# Side-chain recognition between a nanobody and a RelE/ParE toxin

The target, a type II toxin-antitoxin system RelE/ParE family toxin from Jiella: MKRIVWETKALREFDEALSYLAARNEQAALALEKRISDAIALLARNSIGRPTRSAGVRQKLVLRTSYCVHYRIVGSDLVVLDVRHQRRKDPVEGS

The starting nanobody: QVQLQESGGGLVQPGGSLRLSCAASGTGYRLLAVGWYRQAPGKERELVASIQVGGITEYAESVEGRFTISRDNVKNTLYLQMNSLKPEDTAMYYCRDYTYESWGQGTQVTVSS

Co-folded model of the target and the binder:
């Protein structure tokens, strides 16, 4: 199982998303946090995301959410690069 | 930005306990990745304990089994329960938020007989 490491930008994006949601529905914010965290834990075990055009960058659409996680494997680390709502960014390029 | 304020430090005898609190204030935050650090006189600041995204906790070897980090997302407050305190635990204790790279101003813990 790889060690999960978050880049600061990814933390900020995720915090902002959760805070926005919590202001309207705390249970929804807790559920989103859990779903994203669980998905990343699975990636740390299995690395099942899809490649992108950016060298070494992979992506994973998280089930039952509108979010995509971009990450990179660096040795024994899974590095979370961002957690992006699909409507806010261009689609991740890849096969 | 997250603004952090520590409290709960003080003078305690060896074997005693203290509970540190770190109140977080500011806009748009949930304490996703946070930690406690300490700096003893003449030493570098070192990690004591952290909570990462998903609630994963990590402890320095020197405090494992004696200290417990926790947080309350509703109150936006981070805690450090310190049991079985030793003179070697004497230090200024700082809380840190990794998301906004913020530090508190510190609270002094002194363990002496």
């Amino acid at each position: 199982m790889k060690r999960i490491v978050w880049e600061t930008k990814a933390l900020r994006e995720f915090d902002e998303a959760l805070s926005y949601l919590a202001a309207r529905n705390e249970q929804a914010a807790l559920a989103l946090e859990k779903r994203i965290s669980d998905a990343i834990a699975l990636l740390a075990r299995n690395s099942i995301g899809r490649p992108t055009r950016s060298a070494g960058v992979r992506q994973k659409l998280v089930l039952r959410t509108s979010y995509c996680v971009h990450y990179r494997i660096v040795g024994s680390d899974l590095v979370v690069l961002d957690v992006r709502h699909q409507r806010r960014k261009d689609p991740v390029e890849g096969s | 930005q997250v603004q952090l304020q520590e409290s709960g430090g003080g003078l305690v005898q060896p074997g005693g306990s203290l509970r540190l609190s770190c109140a977080a204030s500011g806009t748009g935050y949930r304490l996703l990745a946070v930690g406690w650090y300490r700096q003893a006189p003449g030493k570098e600041r070192e990690l004591v304990a952290s909570i990462q995204v998903g609630g994963i906790t990590e402890y320095a070897e020197s405090v494992e089994g004696r200290f417990t980090i926790s947080r309350d997302n509703v109150k936006n407050t981070l805690y450090l329960q310190m049991n079985s305190l030793k003179p070697e635990d004497t230090a200024m204790y700082y809380c840190r938020d990794y998301t906004y790279e913020s530090w508190g101003q510190g609270t002094q813990v002194t363990v002496s007989s």

The site centres on a target helix, where nonpolar L11, F14 and L18 lie among charged R12 and D15, with W6 on a nearby strand. The binder's CDR1 loop lies along the helix, CDR2 meets target W6 and F14, and CDR3 covers target L11, R12 and D15. Numbering is sequential along each chain, and every replacement is in the binder. All structures and outcomes here are predicted, not measured.

## 1. Position 53

The replacement is V to P at position 53, where valine rests against target W6 and F14. Once it is made, the predicted interaction is strengthened, and this design becomes the running best.

Proline keeps both contacts and adds target L11. Binder R30 and E58 gain salt bridges to target E33 and R3, and binder Q52 hydrogen-bonds to the target's I4 backbone. The rigid ring probably helps position CDR2.

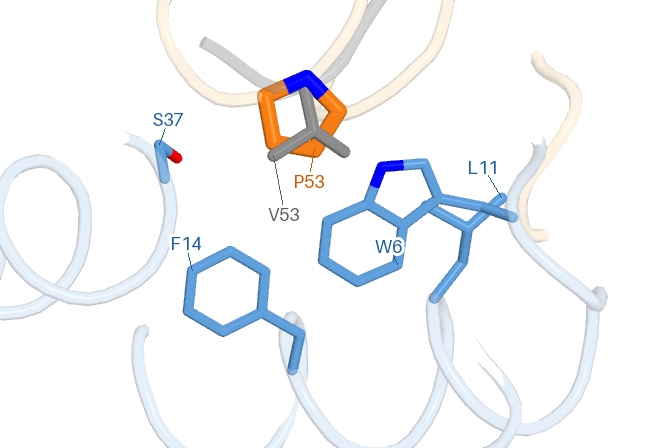
V to P at position 53, old side chain gray and new orange, with target W6, L11, F14 and S37 in blue. Only one of the repeated predictions is pictured each time, with dashes for its possible hydrogen bonds; the description keeps to bonds found in a majority of the models.

## 2. Position 53

P to I at position 53 replaces the ring touching target W6, L11 and F14. Judged against the running best, the modelled hold is far looser.

Isoleucine touches the same residues, but binder Q52 loses its hydrogen bond. Loop shape seems to matter more here than nonpolar bulk.

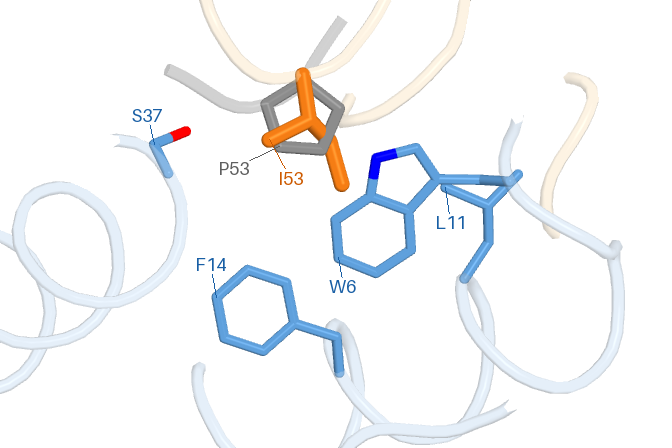
P to I at position 53, beside target W6, L11 and F14.

## 3. Positions 32 and 56

L to R at position 32 accompanies I to F at position 56. The leucine lies against target F14, D15 and L18, while the isoleucine grazes target I4. The expected effect on affinity is detrimental.

Arginine pairs with target D15 and E33 but leaves F14, and CDR1 loses backbone hydrogen bonds. Phenylalanine reaches target M1, I4 and A41. Charge on a nonpolar patch may be the cost, though neither replacement is isolated.

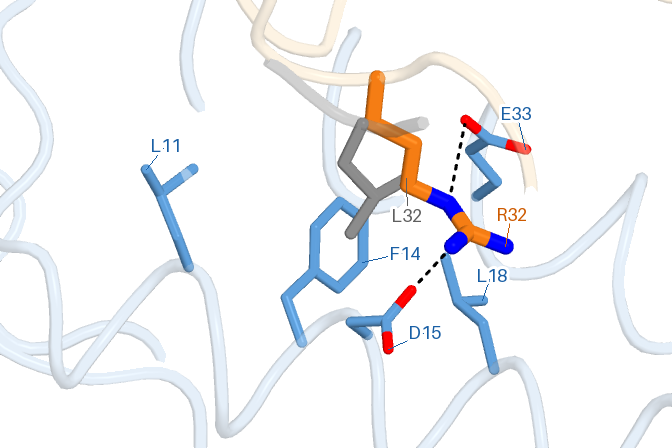
L to R at position 32, with target F14, D15, L18 and E33.

## 4. Positions 53 and 99

P to V at position 53, facing target W6, L11 and F14, joins T to V at position 99, facing target L11 and R12. Once both are made, the computed interaction is undermined.

Binder V99 adds target D15, but binder V53 loses target L11 and the binder's Q52 bond disappears. Undoing the first design's gain could explain the decline.

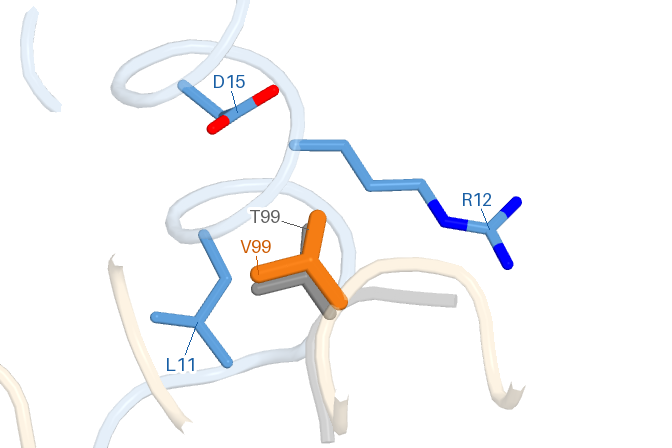
T to V at position 99, with target L11, R12 and D15.

## 5. Position 99

T to S at position 99 trims a residue that touches target L11 and bonds through its backbone to target R12. The predicted hold is about as firm as that of the running best, which stays.

Serine hydrogen-bonds to target D15 and the L11 backbone but leaves R12, while binder R30 and Y100 lose their bonds to target D15. Gains and losses appear to cancel.

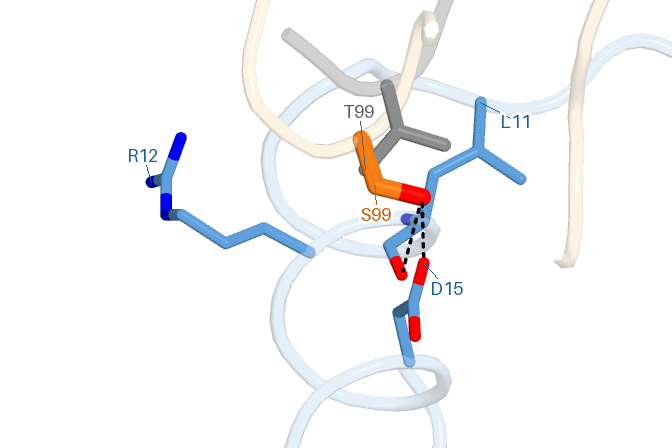
T to S at position 99, with target L11, R12 and D15.

## 6. Positions 53, 99 and 100

This design combines P to V at position 53, T to S at position 99 and Y to R at position 100. Proline and threonine share target L11; tyrosine lies on target R12 and hydrogen-bonds to D15. The expected effect on affinity is detrimental.

Arginine trades ring packing for a salt bridge to target D15, and binder Q52 and E58 lose their links to the target strand. Either loop could be responsible.

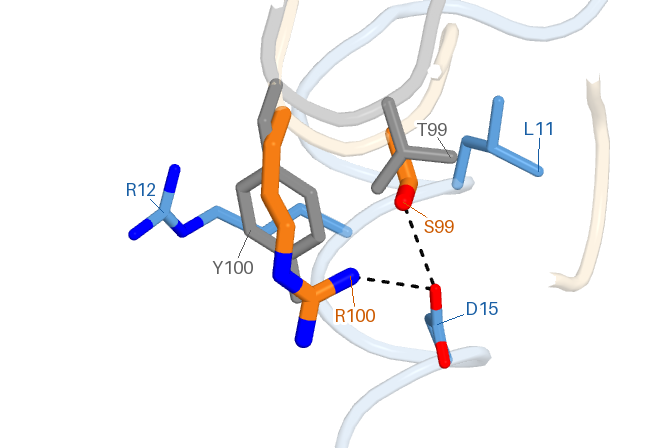
T to S at position 99 and Y to R at position 100, near target L11, R12 and D15.

## 7. Position 99

T to I at position 99 enlarges the residue against target L11 and R12. Once it is made, the modelled interaction is severely undermined.

Isoleucine touches target L11 and D15 but loses the backbone bond to R12, and binder R30 loses its bond to target D15. Since serine is tolerated, the larger side chain may crowd this spot.

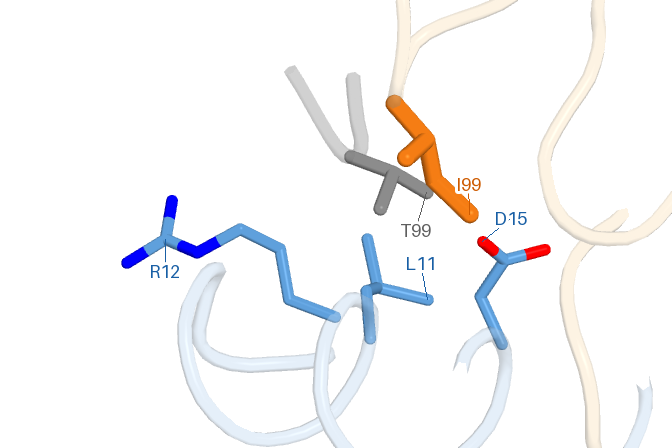
T to I at position 99, with target L11, R12 and D15.

## 8. Positions 33, 55 and 99

The replacements are A to K at position 33, G to D at position 55 and T to V at position 99. Alanine touches target L11, threonine L11 and R12, and glycine nothing consistently. Judged against the running best, the predicted hold is firmer, and all three are carried forward.

Lysine still meets target L11, presumably through its hydrocarbon stem, and aspartate finds no lasting partner. Valine, close to threonine in size, keeps the backbone bond to target R12 and touches D15. No single replacement can take the credit.

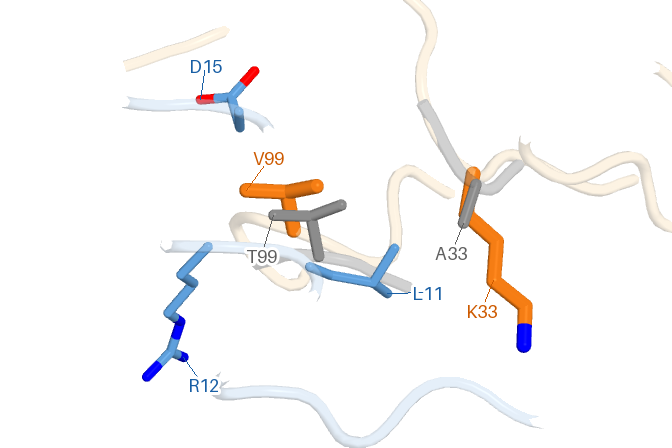
T to V at position 99 and A to K at position 33, near target L11, R12 and D15.

## 9. Positions 54 and 58

G to L at position 54 comes with E to Y at position 58. The glycine backbone bonds to target S37, and the glutamate pairs with target R3. The expected effect on affinity is strongly detrimental.

The complex cannot be modelled reliably, so there are no contacts to interpret. Crowding and loss of the charge pair are only possibilities.

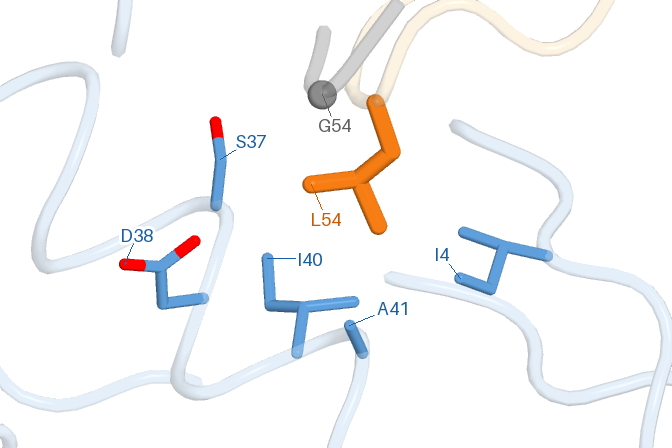
G to L at position 54, with target I4, S37 and A41.

## 10. Positions 29 and 34

Y to R at position 29 and V to A at position 34 alter CDR1 residues that have no persistent target contact. Once they are made, the predicted interaction is strengthened, and both enter the running best.

Neither new residue engages the target steadily, although binder Y100 gains packing against target R12 and D15. The benefit may be indirect; local contacts do not explain it.

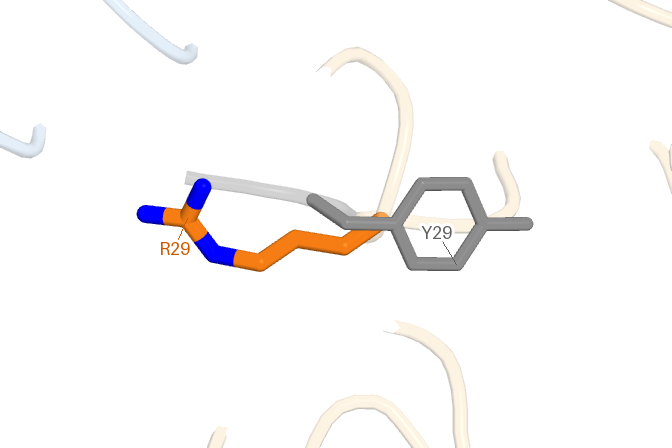
Y to R at position 29, with no target residue near enough to draw.

## 11. Positions 28, 30 and 100

This design makes G to R at position 28, R to G at position 30 and Y to S at position 100. The original glycine brushes target D15, arginine meets target L18, E26 and E33, and tyrosine covers target R12 and D15. Against the running best, the computed hold is looser.

The binder shifts. Its R28 reaches target A22 and A23, and its R29 pairs with target E33, but the new glycine and serine offer little contact. Losing two large interface side chains probably outweighs the gains.

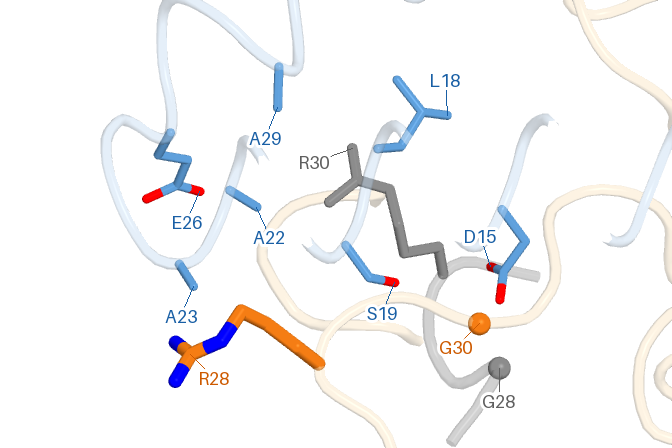
R to G at position 30 and G to R at position 28, near target D15, L18, A22 and E26.

## 12. Position 100

Y to S at position 100, now alone, removes the ring from target R12 and D15. The expected effect on affinity is detrimental.

Serine makes no stable contact. It retains a hydroxyl but apparently lacks the reach to use it.

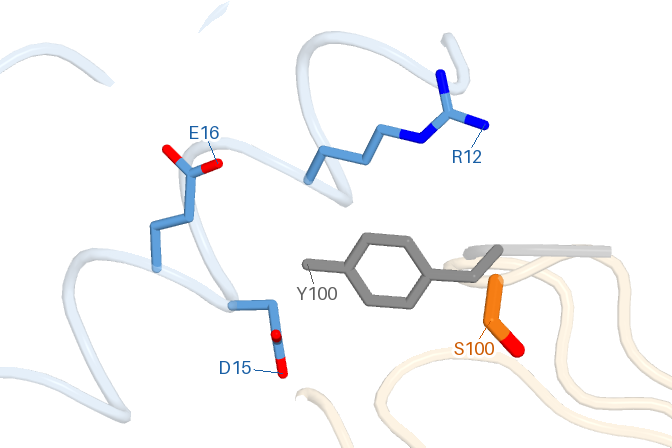
Y to S at position 100, with target R12, D15 and E16.

## 13. Positions 56 and 100

I to S at position 56, against target I4, accompanies Y to K at position 100, against target R12 and D15. Once both are made, the modelled interaction is undermined.

Serine still touches target I4. Lysine forms a salt bridge with target D15 but leaves R12, which also loses its bond to the binder's V99 backbone. These CDR3 losses are a plausible cause.

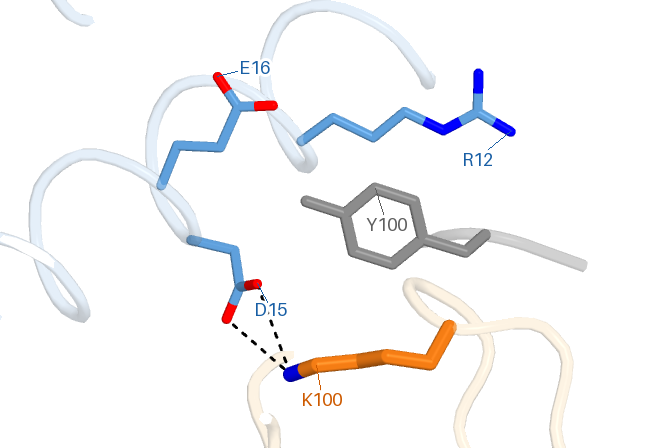
Y to K at position 100, with target R12, D15 and E16.

## 14. Position 100

Y to W at position 100 enlarges the ring over target R12 and D15. The predicted hold is neither clearly firmer nor looser, so the running best keeps tyrosine.

Tryptophan preserves the packing and the hydrogen bond to target D15 and adds E16, while binder P53 loses target F14. Either aromatic hydrogen-bond donor seems to serve.

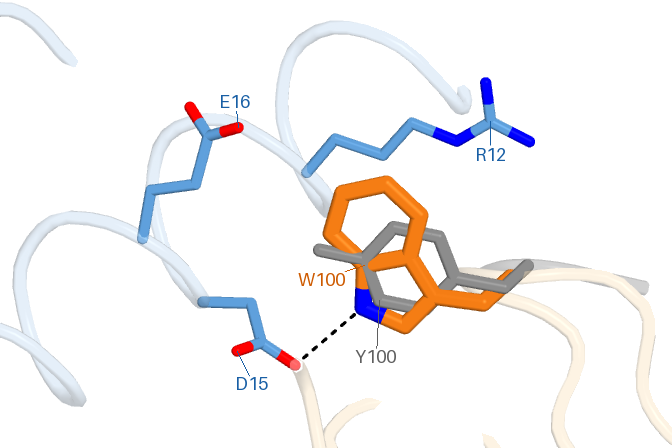
Y to W at position 100, with target R12, D15 and E16.

## 15. Position 100

Y to K at position 100 is made alone, replacing the ring on target R12 and D15. The expected effect on affinity is detrimental.

Lysine again pairs with target D15, and binder V99 again loses its backbone bond. An exposed salt bridge, competing with water, seems a poor substitute for aromatic packing.

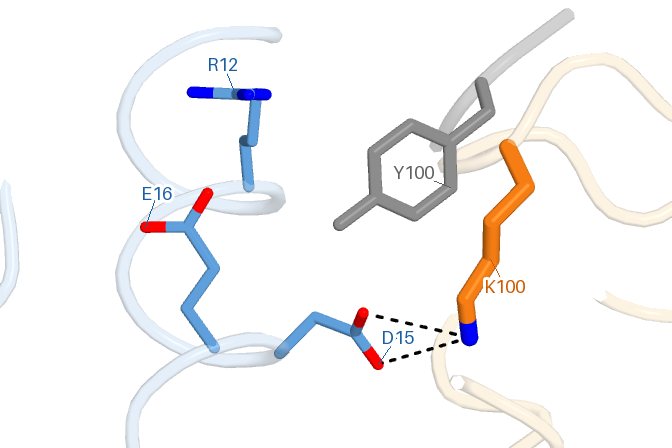
Y to K at position 100, beside target R12, D15 and E16.

## 16. Positions 30 and 100

R to L at position 30 joins Y to W at position 100. Arginine touches target L18 and pairs with E26 and E33; tyrosine covers target R12 and D15. Once both are made, the computed interaction is roughly preserved, and the running best stands.

Leucine lies against target D15 and L18, and tryptophan behaves as before. Because tryptophan alone changes little, the salt bridges appear dispensable when packing remains.

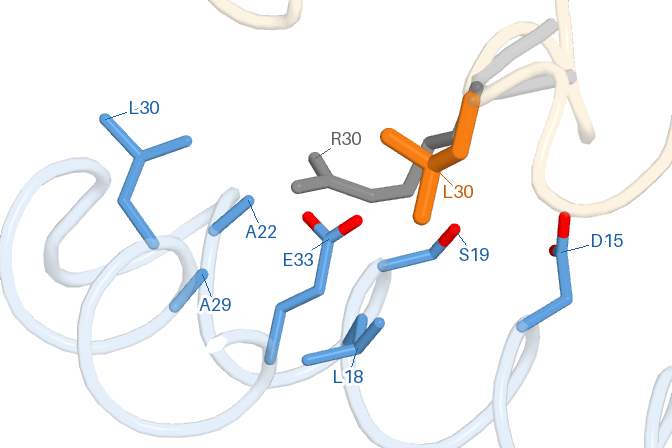
R to L at position 30, with target D15, L18 and E33.

## 17. Positions 54 and 56

G to M at position 54 and I to P at position 56 replace the partners of target S37 and I4, respectively. Judged against the running best, the modelled hold is looser.

Methionine touches target I4, S37 and A41 but lacks glycine's backbone hydrogen bond, and proline loses hold of the strand. Either could distort CDR2 despite the added packing.

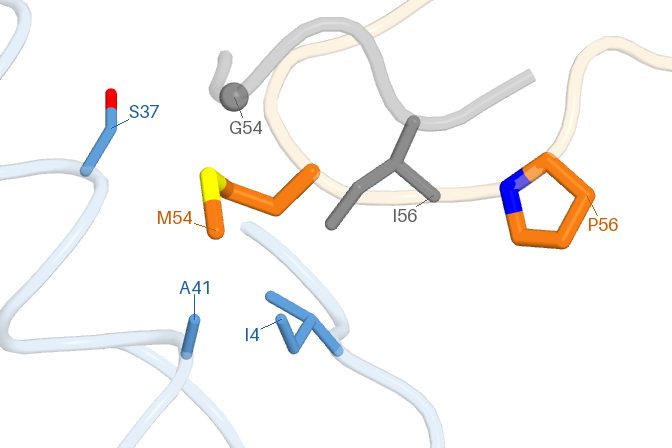
G to M at position 54 and I to P at position 56, near target I4, S37 and A41.

## 18. Positions 32 and 100

L to P at position 32 accompanies Y to D at position 100. Leucine covers target F14, D15 and L18, and tyrosine target R12 and D15. The expected effect on affinity is strongly detrimental.

Proline retains only target D15, and aspartate pairs with target R12. Simultaneous loss of packing in two loops is the likely reason.

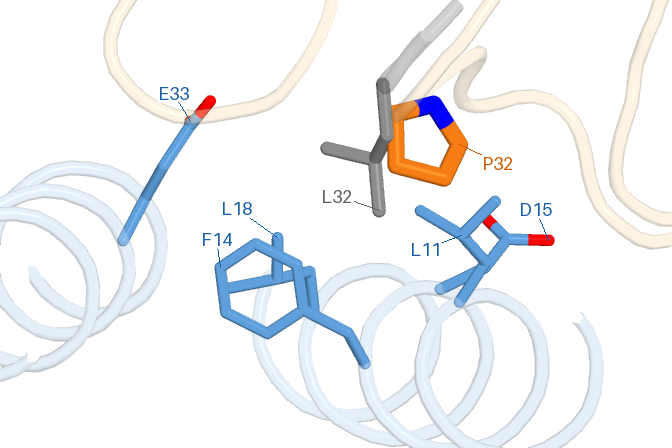
L to P at position 32, with target F14, D15 and L18.

## What this target wants from a binder

The overall best is design 10, predicted to bind far better than the start: QVQLQESGGGLVQPGGSLRLSCAASGTGRRLLKAGWYRQAPGKERELVASIQPGDITEYAESVEGRFTISRDNVKNTLYLQMNSLKPEDTAMYYCRDYVYESWGQGTQVTVSS

It carries R29, K33, A34, P53, D55 and V99, and its interface is modelled with confidence.

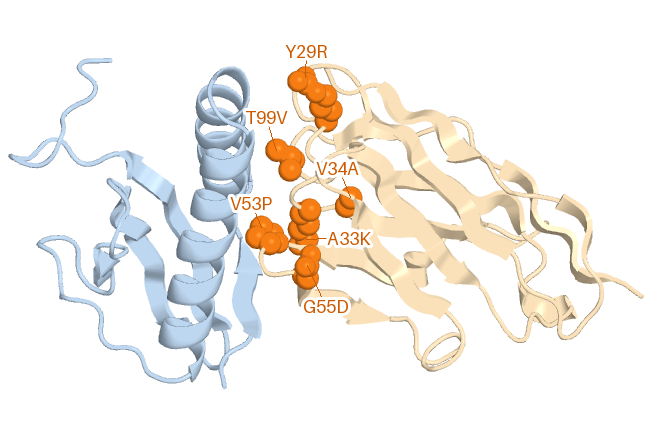
The final complex, target pale blue and binder pale orange, with side chains that differ from the start as orange spheres.

The predictions favor nonpolar cover for target W6, L11, F14 and L18, supplied chiefly by binder L32 and P53. That proline is the only replacement shown to help on its own. Position 30 accepts arginine or leucine, both of which reach target L18.

In CDR3, they favor a small residue at position 99 (threonine, serine or, in the best design, valine) and tyrosine or tryptophan at position 100, lying on target R12 and bonding to D15. Binder Q52, G54, I56 and E58 complete the interface against target R3, I4 and S37.

They disfavor isoleucine at positions 53 and 99, and short or charged residues at position 100. On the weaker evidence of combined replacements, they also disfavor bulk at position 54 and arginine or proline at position 32. On this surface, a new salt bridge is not expected to repay lost packing.